A mostly helical surface that mixes greasy side chains with charged ones poses a chemical problem: burying the greasy ones pays, but stripping water from their charged neighbours costs. The site here is such a surface, on an Hpt domain-containing protein from Holdemania, and the binder is a nanobody. All structures and effects on binding below are computed, not measured.

Target sequence: MLSVEQCYAQLQGDYADIIRRMRTDERVEKFLAMLVRDNSFDQLKTALQQEDYETAFRAAHTLKGVLLNLSLTAQAEVISELTEVLRKQQADEKIGPLFEQASAAYAELMAGIRELLEKNE

Starting nanobody: QVKLEESGGGLVQAGGSLRLSCAASGSSVKFLLMGWFRQAPGKEREFVADIDSILDSTYYADSVKGRFTIYRDNYKNTVYLQMNSLKPEDTAVYYCNAMTGSNFPDYWGQGTQVTVSS

Predicted complex (target, then binder):
Amino acid sequence: MLSVEQCYAQLQGDYADIIRRMRTDERVEKFLAMLVRDNSFDQLKTALQQEDYETAFRAAHTLKGVLLNLSLTAQAEVISELTEVLRKQQADEKIGPLFEQASAAYAELMAGIRELLEKNE
Amino acid sequence: QVKLEESGGGLVQAGGSLRLSCAASGSSVKFLLMGWFRQAPGKEREFVADIDSILDSTYYADSVKGRFTIYRDNYKNTVYLQMNSLKPEDTAVYYCNAMTGSNFPDYWGQGTQVTVSS
């Protein structure tokens, strides 16, 4: 059985911080379930495919805020770097590699959260 | 800039009741968690109660469980603390606290004084 603490450890998140703020694993699980349904990453991906850097910046900024609010610090750091490049709202050769890193991290994040939520149903 | 405005504090006799309110204002900020802390003279600030915006789940410090009730109104940016069966030990400055989904730092109100006389 995967605990919330084990999930945060695997994702290099800050479990001590999130439990200090949320009080219970049950709240943390429910907030993580909201992240699974959040569409900010899909919006970021679509915007980058369309070279819509304004929309990409807004999606990345929103996703960064959600990740920080859930104390998912490793994930937030990756998206923060991409967000700063996207702040200029124009093409940049760093966007591709940073988005690849964010994409891989996000897939790992989603897999970990889904495993947690399925085992604790 | 988010501002938290507390109200409802005052002087009450032991066994009495008060209701605190905390209204959040500012740009369109949605809070994940809102609640109350208190600080008595010479003591550290301590947690009292909070409520999340998703489940409306509540959590209470043991010292107030059964006597205090926290709830939200229609807009979810205003939180209330109903304090019943008040004791002199509940005397403190009560601070509203909120955590937002768009920023990491907590926001704090200026505090409202609650004084419970015997």
């Amino acid at each position: 059985m995967l605990s919330v603490e084990q999930c945060y450890a695997q994702l290099q998140g800050d479990y001590a911080d999130i439990i200090r703020r949320m009080r219970t694993d049950e709240r943390v699980e429910k907030f993580l379930a909201m992240l699974v349904r959040d569409n900010s990453f899909d919006q970021l991906k679509t915007a980058l495919q369309q070279e819509d850097y304004e929309t990409a910046f807004r999606a990345a900024h929103t996703l960064k805020g959600v990740l920080l609010n859930l104390s998912l610090t490793a994930q937030a750091e990756v998206i923060s770097e991409l967000t700063e490049v996207l702040r200029k709202q124009q093409a940049d050769e760093k966007i591709g590699p940073l988005f690849e890193q964010a994409s891989a991290a996000y897939a790992e994040l989603m897999a970990g959260i889904r495993e947690l939520l399925e085992k604790n149903e | 800039q988010v501002k938290l405005e507390e109200s409802g504090g005052g002087l009450v006799q032991a066994g009495g009741s008060l209701r605190l309110s905390c209204a959040a204002s500012g740009s369109s900020v949605k809070f994940l968690l809102m609640g109350w802390f208190r600080q008595a003279p010479g003591k550290e600030r301590e947690f009292v109660a909070d409520i999340d915006s998703i489940l409306d789940s509540t959590y209470y410090a043991d010292s107030v469980k059964g006597r205090f009730t926290i709830y939200r109104d229609n807009y979810k940016n205003t939180v209330y603390l109903q304090m019943n069966s008040l004791k002199p030990e509940d005397t403190a400055v009560y601070y509203c606290n909120a955590m937002t989904g768009s920023n990491f730092p907590d926001y704090w109100g200026q505090g409202t004084q609650v004084t419970v006389s015997s």

Numbering runs sequentially along each chain, not by an antibody scheme. Each step makes substitutions in the binding loops (CDRs) of the parent, the best design so far. The starting nanobody cannot be placed reliably on the target.

What is the call on I54L+F104L: keep, cut, or indifferent?

Prediction: Cut; modelled binding worsens. The substitutions move a side-chain branch in CDR2 and remove an aromatic ring from CDR3. Neither parent nor variant has a dependable pose, so contacts cannot explain the loss.

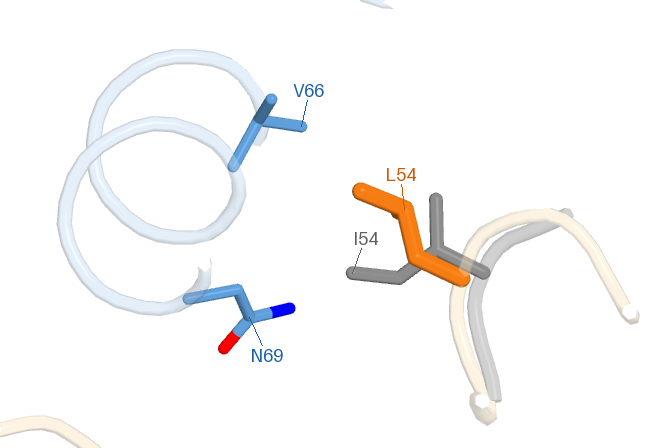
I54L near target V66 and N69, with the old binder laid onto the new pose, the old side chain gray, the new one orange and target residues blue. Here and below, any dashes link polar atoms that lie close in one sampled model; the description keeps to bonds found in a majority of the models.

Is the D106W variant predicted to strengthen or weaken binding?

Prediction: It is expected to strengthen it, and becomes the parent. A credible pose appears, in which W106 of CDR3 lies against target R21, M22 and N69 and hydrogen-bonds to the N69 backbone. The broad indole probably offers a packing surface that aspartate lacks.

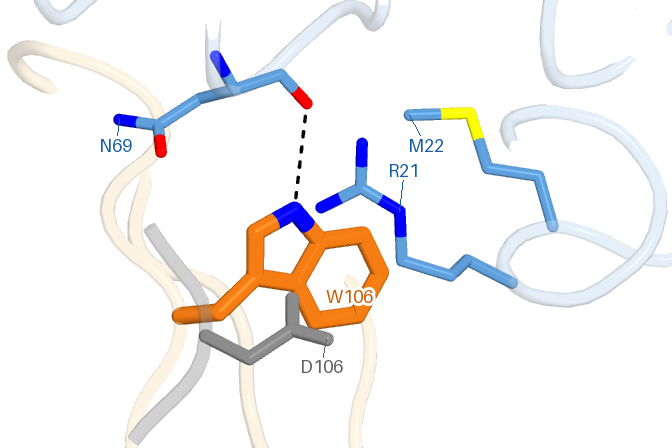
D106W with target R21, M22 and N69, the old binder laid onto the new pose.

Does L33Y+D50S+Y59A impair binding?

Prediction: Yes, computed binding is severely impaired. In the parent, L33 of CDR1 touches target M22, while in CDR2, D50 forms a salt bridge with target R27 and Y59 rests on target R23. The variant has no reliable pose. Losing the charge, losing the ring or crowding position 33 could each be responsible.

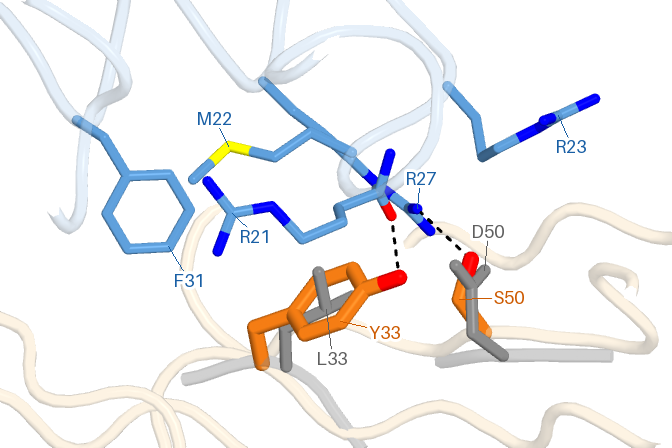
L33Y+D50S with target M22, R23, R27 and F31.

Does the F104H variant retain less affinity than the parent?

Prediction: Yes, its expected affinity is far lower. The binder's F104 sits among target M34, V66 and L70, with its backbone hydrogen-bonded to target N69. With histidine, the pose becomes uncertain. A smaller, more polar ring seems poorly suited to this hydrophobic patch.

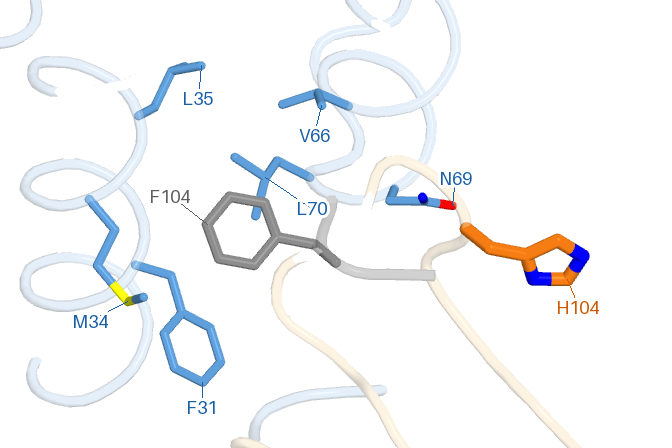
F104H laid onto the earlier pose, with target M34, V66, N69 and L70.

Does I54V+P105E make this a better binder?

Prediction: Yes, a much better one as modelled, and both substitutions carry forward. In CDR2, V54 keeps isoleucine's contact with target K30 but leaves target F31, which the binder's F104 now reaches. Position 105 only grazes target N69 before and after, and W106 loses its hold on N69. Removing proline may let CDR3 settle differently, but neither substitution is tested alone.

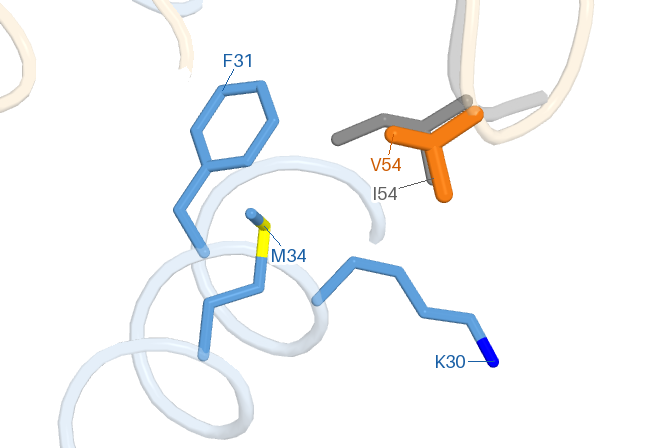
I54V with target K30, F31 and M34.

Keep, cut, or indifferent: which fits D52N+N103Q?

Prediction: Cut; predicted binding worsens sharply. The parent's D52, in CDR2, leans on target R27 and forms a salt bridge with it. Its N103, in CDR3, touches target V66 and makes a backbone hydrogen bond to target N69. The variant cannot be placed with confidence. Neutralizing D52 is a plausible cause, though the longer amide may contribute.

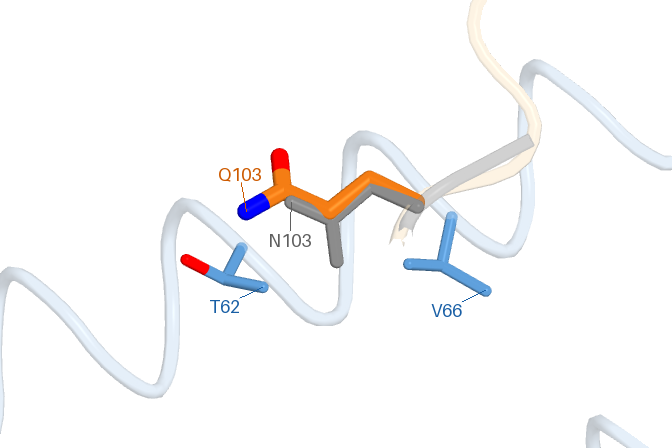
N103Q with target T62 and V66.

Is L33M predicted to strengthen or weaken binding?

Prediction: Neither; computed binding stays about the same, and the parent stands. Flexible methionine keeps leucine's contact with target M22 and also reaches target F31. The added contact brings no evident benefit.

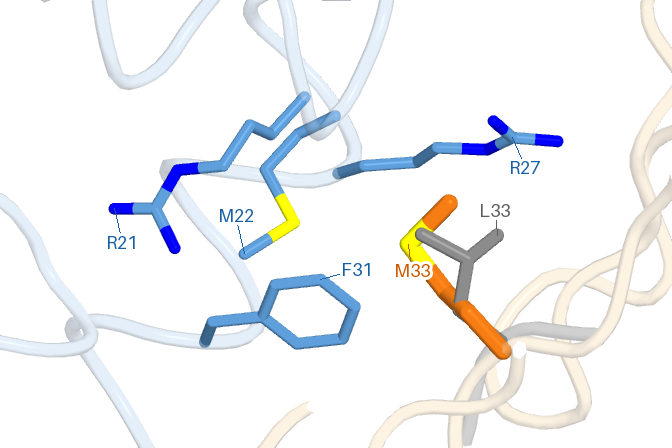
L33M with target R21, M22, R27 and F31.

Does T58D+M99F+N103S impair binding?

Prediction: Yes, modelled binding is impaired. Position 58 in CDR2 only brushes target R27 either way, and F99 in CDR3 covers target M22 and F31 as methionine does. S103 slips back from target V66 and loses the backbone hydrogen bond to target N69. Meanwhile, F104 trades target F31 for L35, and W106 regains N69. The loop's losses may outweigh its gains, but no single substitution can be blamed.

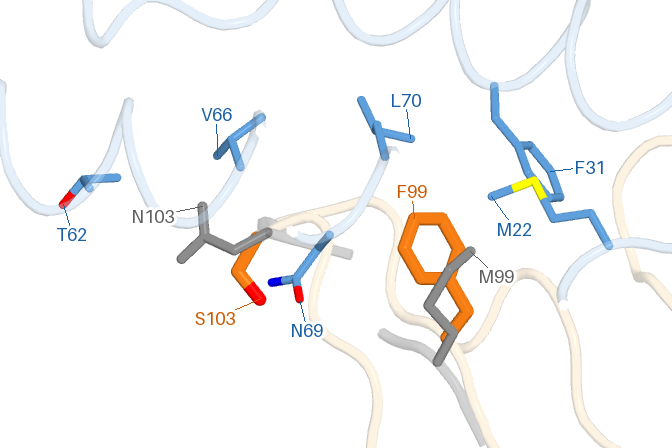
M99F+N103S with target M22, F31, V66 and N69.

Does the N103T variant retain less affinity than the parent?

Prediction: No, predicted affinity is about the same, so the parent stays. Threonine preserves asparagine's contact with target V66 and its backbone hydrogen bond to target N69. The neighbouring F104 loses its own bond to N69, which suggests that bond is dispensable here.

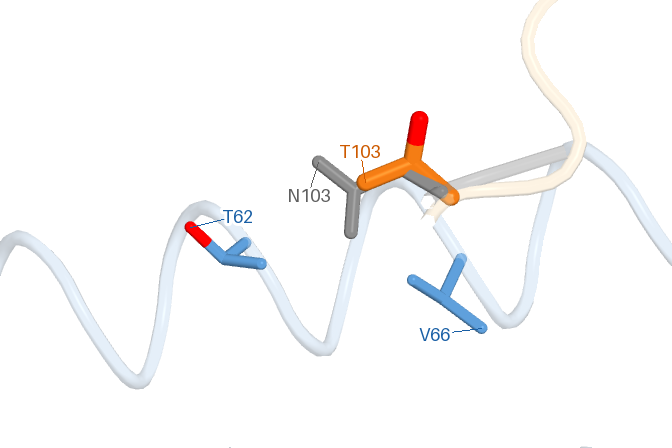
N103T with target T62 and V66.

Does D52N+Y59H+N103H make this a better binder?

Prediction: No, it is expected to be far worse. The parent pairs D52 with target R27, lays Y59 across target R23 and T24, and sets N103 against target V66 and N69. No trustworthy pose remains. Both steps containing D52N fare badly, which points to the charge, although both also alter position 103.

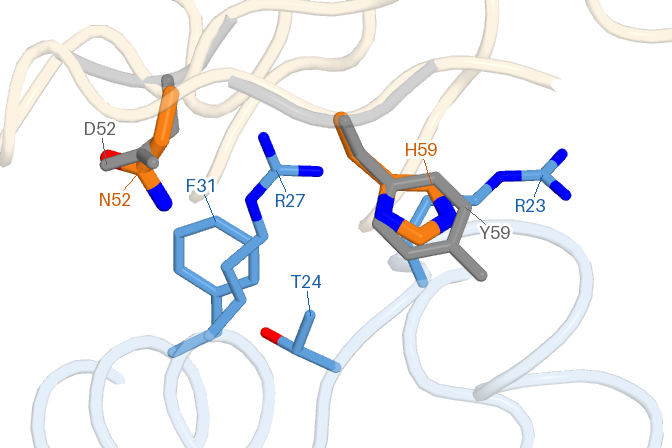
D52N+Y59H laid onto the earlier pose, with target R23, T24, R27 and F31.

What is the call on L33F+L55V: keep, cut, or indifferent?

Prediction: Cut; computed binding is much worse. In CDR2, L55 spans target E26, R27 and K30, whereas the shorter valine misses R27. F33 keeps target M22 and adds R27. Elsewhere, Y59 moves from target R23 to R27, and N103 leaves target V66. Despite some new contacts, the rearranged packing around R27 appears to fit less well.

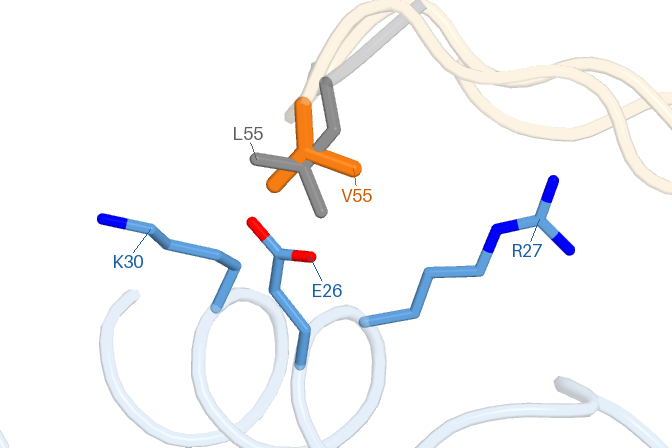
L55V with target E26, R27 and K30.

Is S28G+L33M+T100K predicted to strengthen or weaken binding?

Prediction: It is predicted to strengthen it, giving a new parent. M33 adds target R27 and F31 to leucine's contact with M22, while N103 leaves target V66 and F104 loses its bond to target N69. Positions 28 in CDR1 and 100 in CDR3 make no lasting target contact before or after. Since L33M alone is neutral, one or both probably help indirectly, in a way the contacts do not reveal.

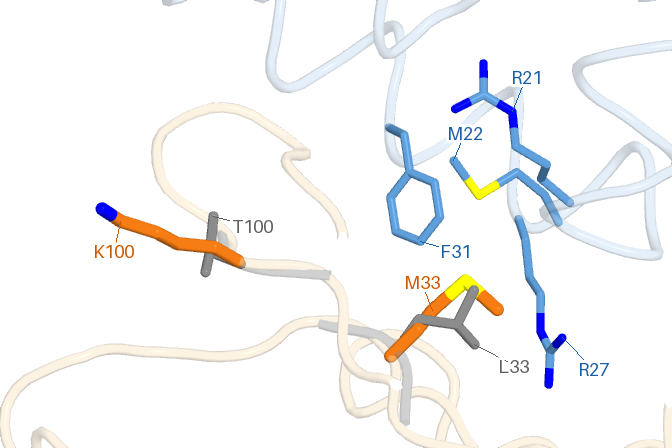
L33M+T100K with target R21, M22, R27 and F31.

Does S102P+N103K impair binding?

Prediction: No, modelled binding improves, and both substitutions are kept. K103 retains the backbone hydrogen bond to target N69 and adds a salt bridge to target D38, a hydrogen bond to S40 and packing against T62 and V66. The binder's F104 recovers its bond to N69. Lysine seems apt because its hydrocarbon stem can pack while its charged tip reaches polar partners. Position 102 still makes no steady contact, but proline may contribute by stiffening CDR3.

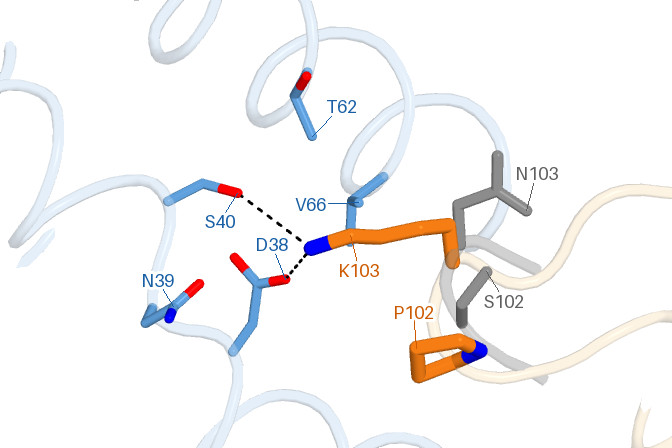
S102P+N103K with target D38, S40, T62 and V66.

Does the D50Y+V54D variant retain less affinity than the parent?

Prediction: Yes, computed affinity falls steeply, and the pose becomes unreliable. Tyrosine cannot reproduce the salt bridge from D50 to target R27. Aspartate at 54 might seem a natural partner for target K30, but it replaces a valine that packs against that lysine. Either change could do the damage.

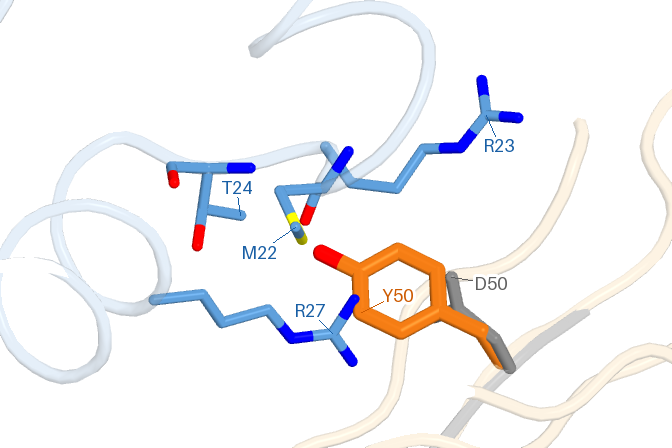
D50Y laid onto the earlier pose, with target M22, R23, T24 and R27.

Does L55I+F104Y make this a better binder?

Prediction: No, a far worse one as modelled. I55 keeps target K30 but loses E26 and R27. Y104 retains phenylalanine's contacts and adds hydrogen bonds to the backbone of target F31 and L35, while D50 gains a salt bridge to target R23. However, K103 loses target D38 and S40. The cost may lie in accommodating the hydroxyl, in poorer packing at 55, or in both.

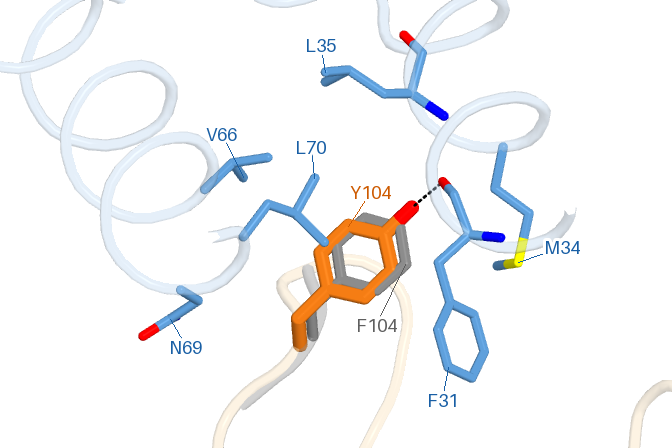
F104Y with target F31, M34, L35, V66 and L70.

Keep, cut, or indifferent: which fits L32N+D50N?

Prediction: Cut; expected binding is far weaker. In CDR1, L32 covers target F31 and M34, whereas asparagine keeps only F31. N50 replaces the salt bridge to target R27 with hydrogen bonds to R27 and the backbone of target R21, and the pose shifts. Neutral amides apparently cannot supply the hydrophobic cover, the charge, or both.

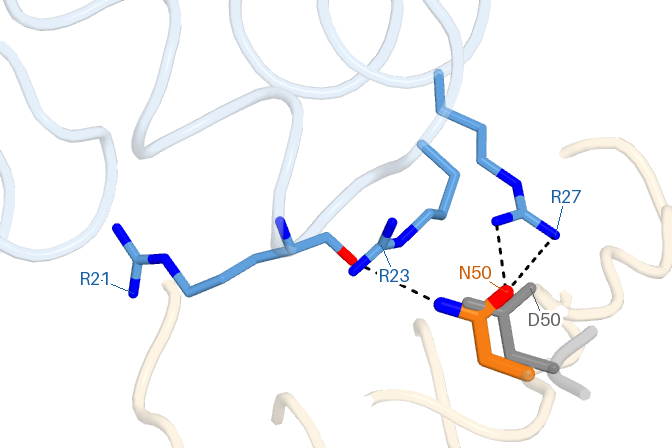
D50N with target R21, R23 and R27.

The best design overall carries S28G+L33M+I54V+T100K+S102P+N103K+P105E+D106W. It is predicted to bind far better than the start, and its interface is modelled with confidence.

Final sequence: QVKLEESGGGLVQAGGSLRLSCAASGSGVKFLMMGWFRQAPGKEREFVADIDSVLDSTYYADSVKGRFTIYRDNYKNTVYLQMNSLKPEDTAVYYCNAMKGPKFEWYWGQGTQVTVSS

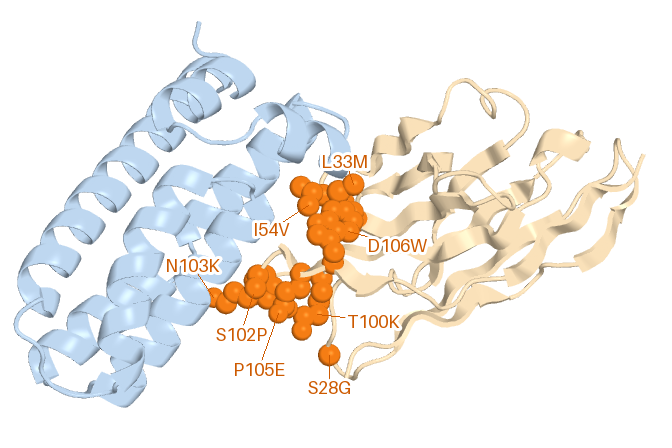
The whole final complex, with the target pale blue, the binder pale orange and side chains that differ from the start as orange spheres.

The predictions favor a binder that covers this target's hydrophobic residues and pairs with the charges beside them. On the binder, F104 supplies a nonpolar ring against target F31, M34, V66 and L70. L32, M33 and M99 extend the cover over target M22, F31 and M34. Tryptophan at 106, the only substitution shown to help by itself, ends up against target M22.

Around target R27, the predictions favor acids at binder positions 50 and 52, supported by leucine at 55 and hydrogen bonds from S57. The binder's Y59 and framework F47 rest on target R23, and V54 rests on target K30. At 103, the favored design has a long, positively charged side chain that reaches target D38 and S40.

The predictions disfavor histidine at 104. On evidence from combined substitutions only, they also disfavor leucine or tyrosine there, removing either acid, aromatic rings at 33, a polar residue at 32 and beta-branched side chains at 55. Trading a salt bridge or close packing for extra hydrogen bonds is not predicted to pay at this site.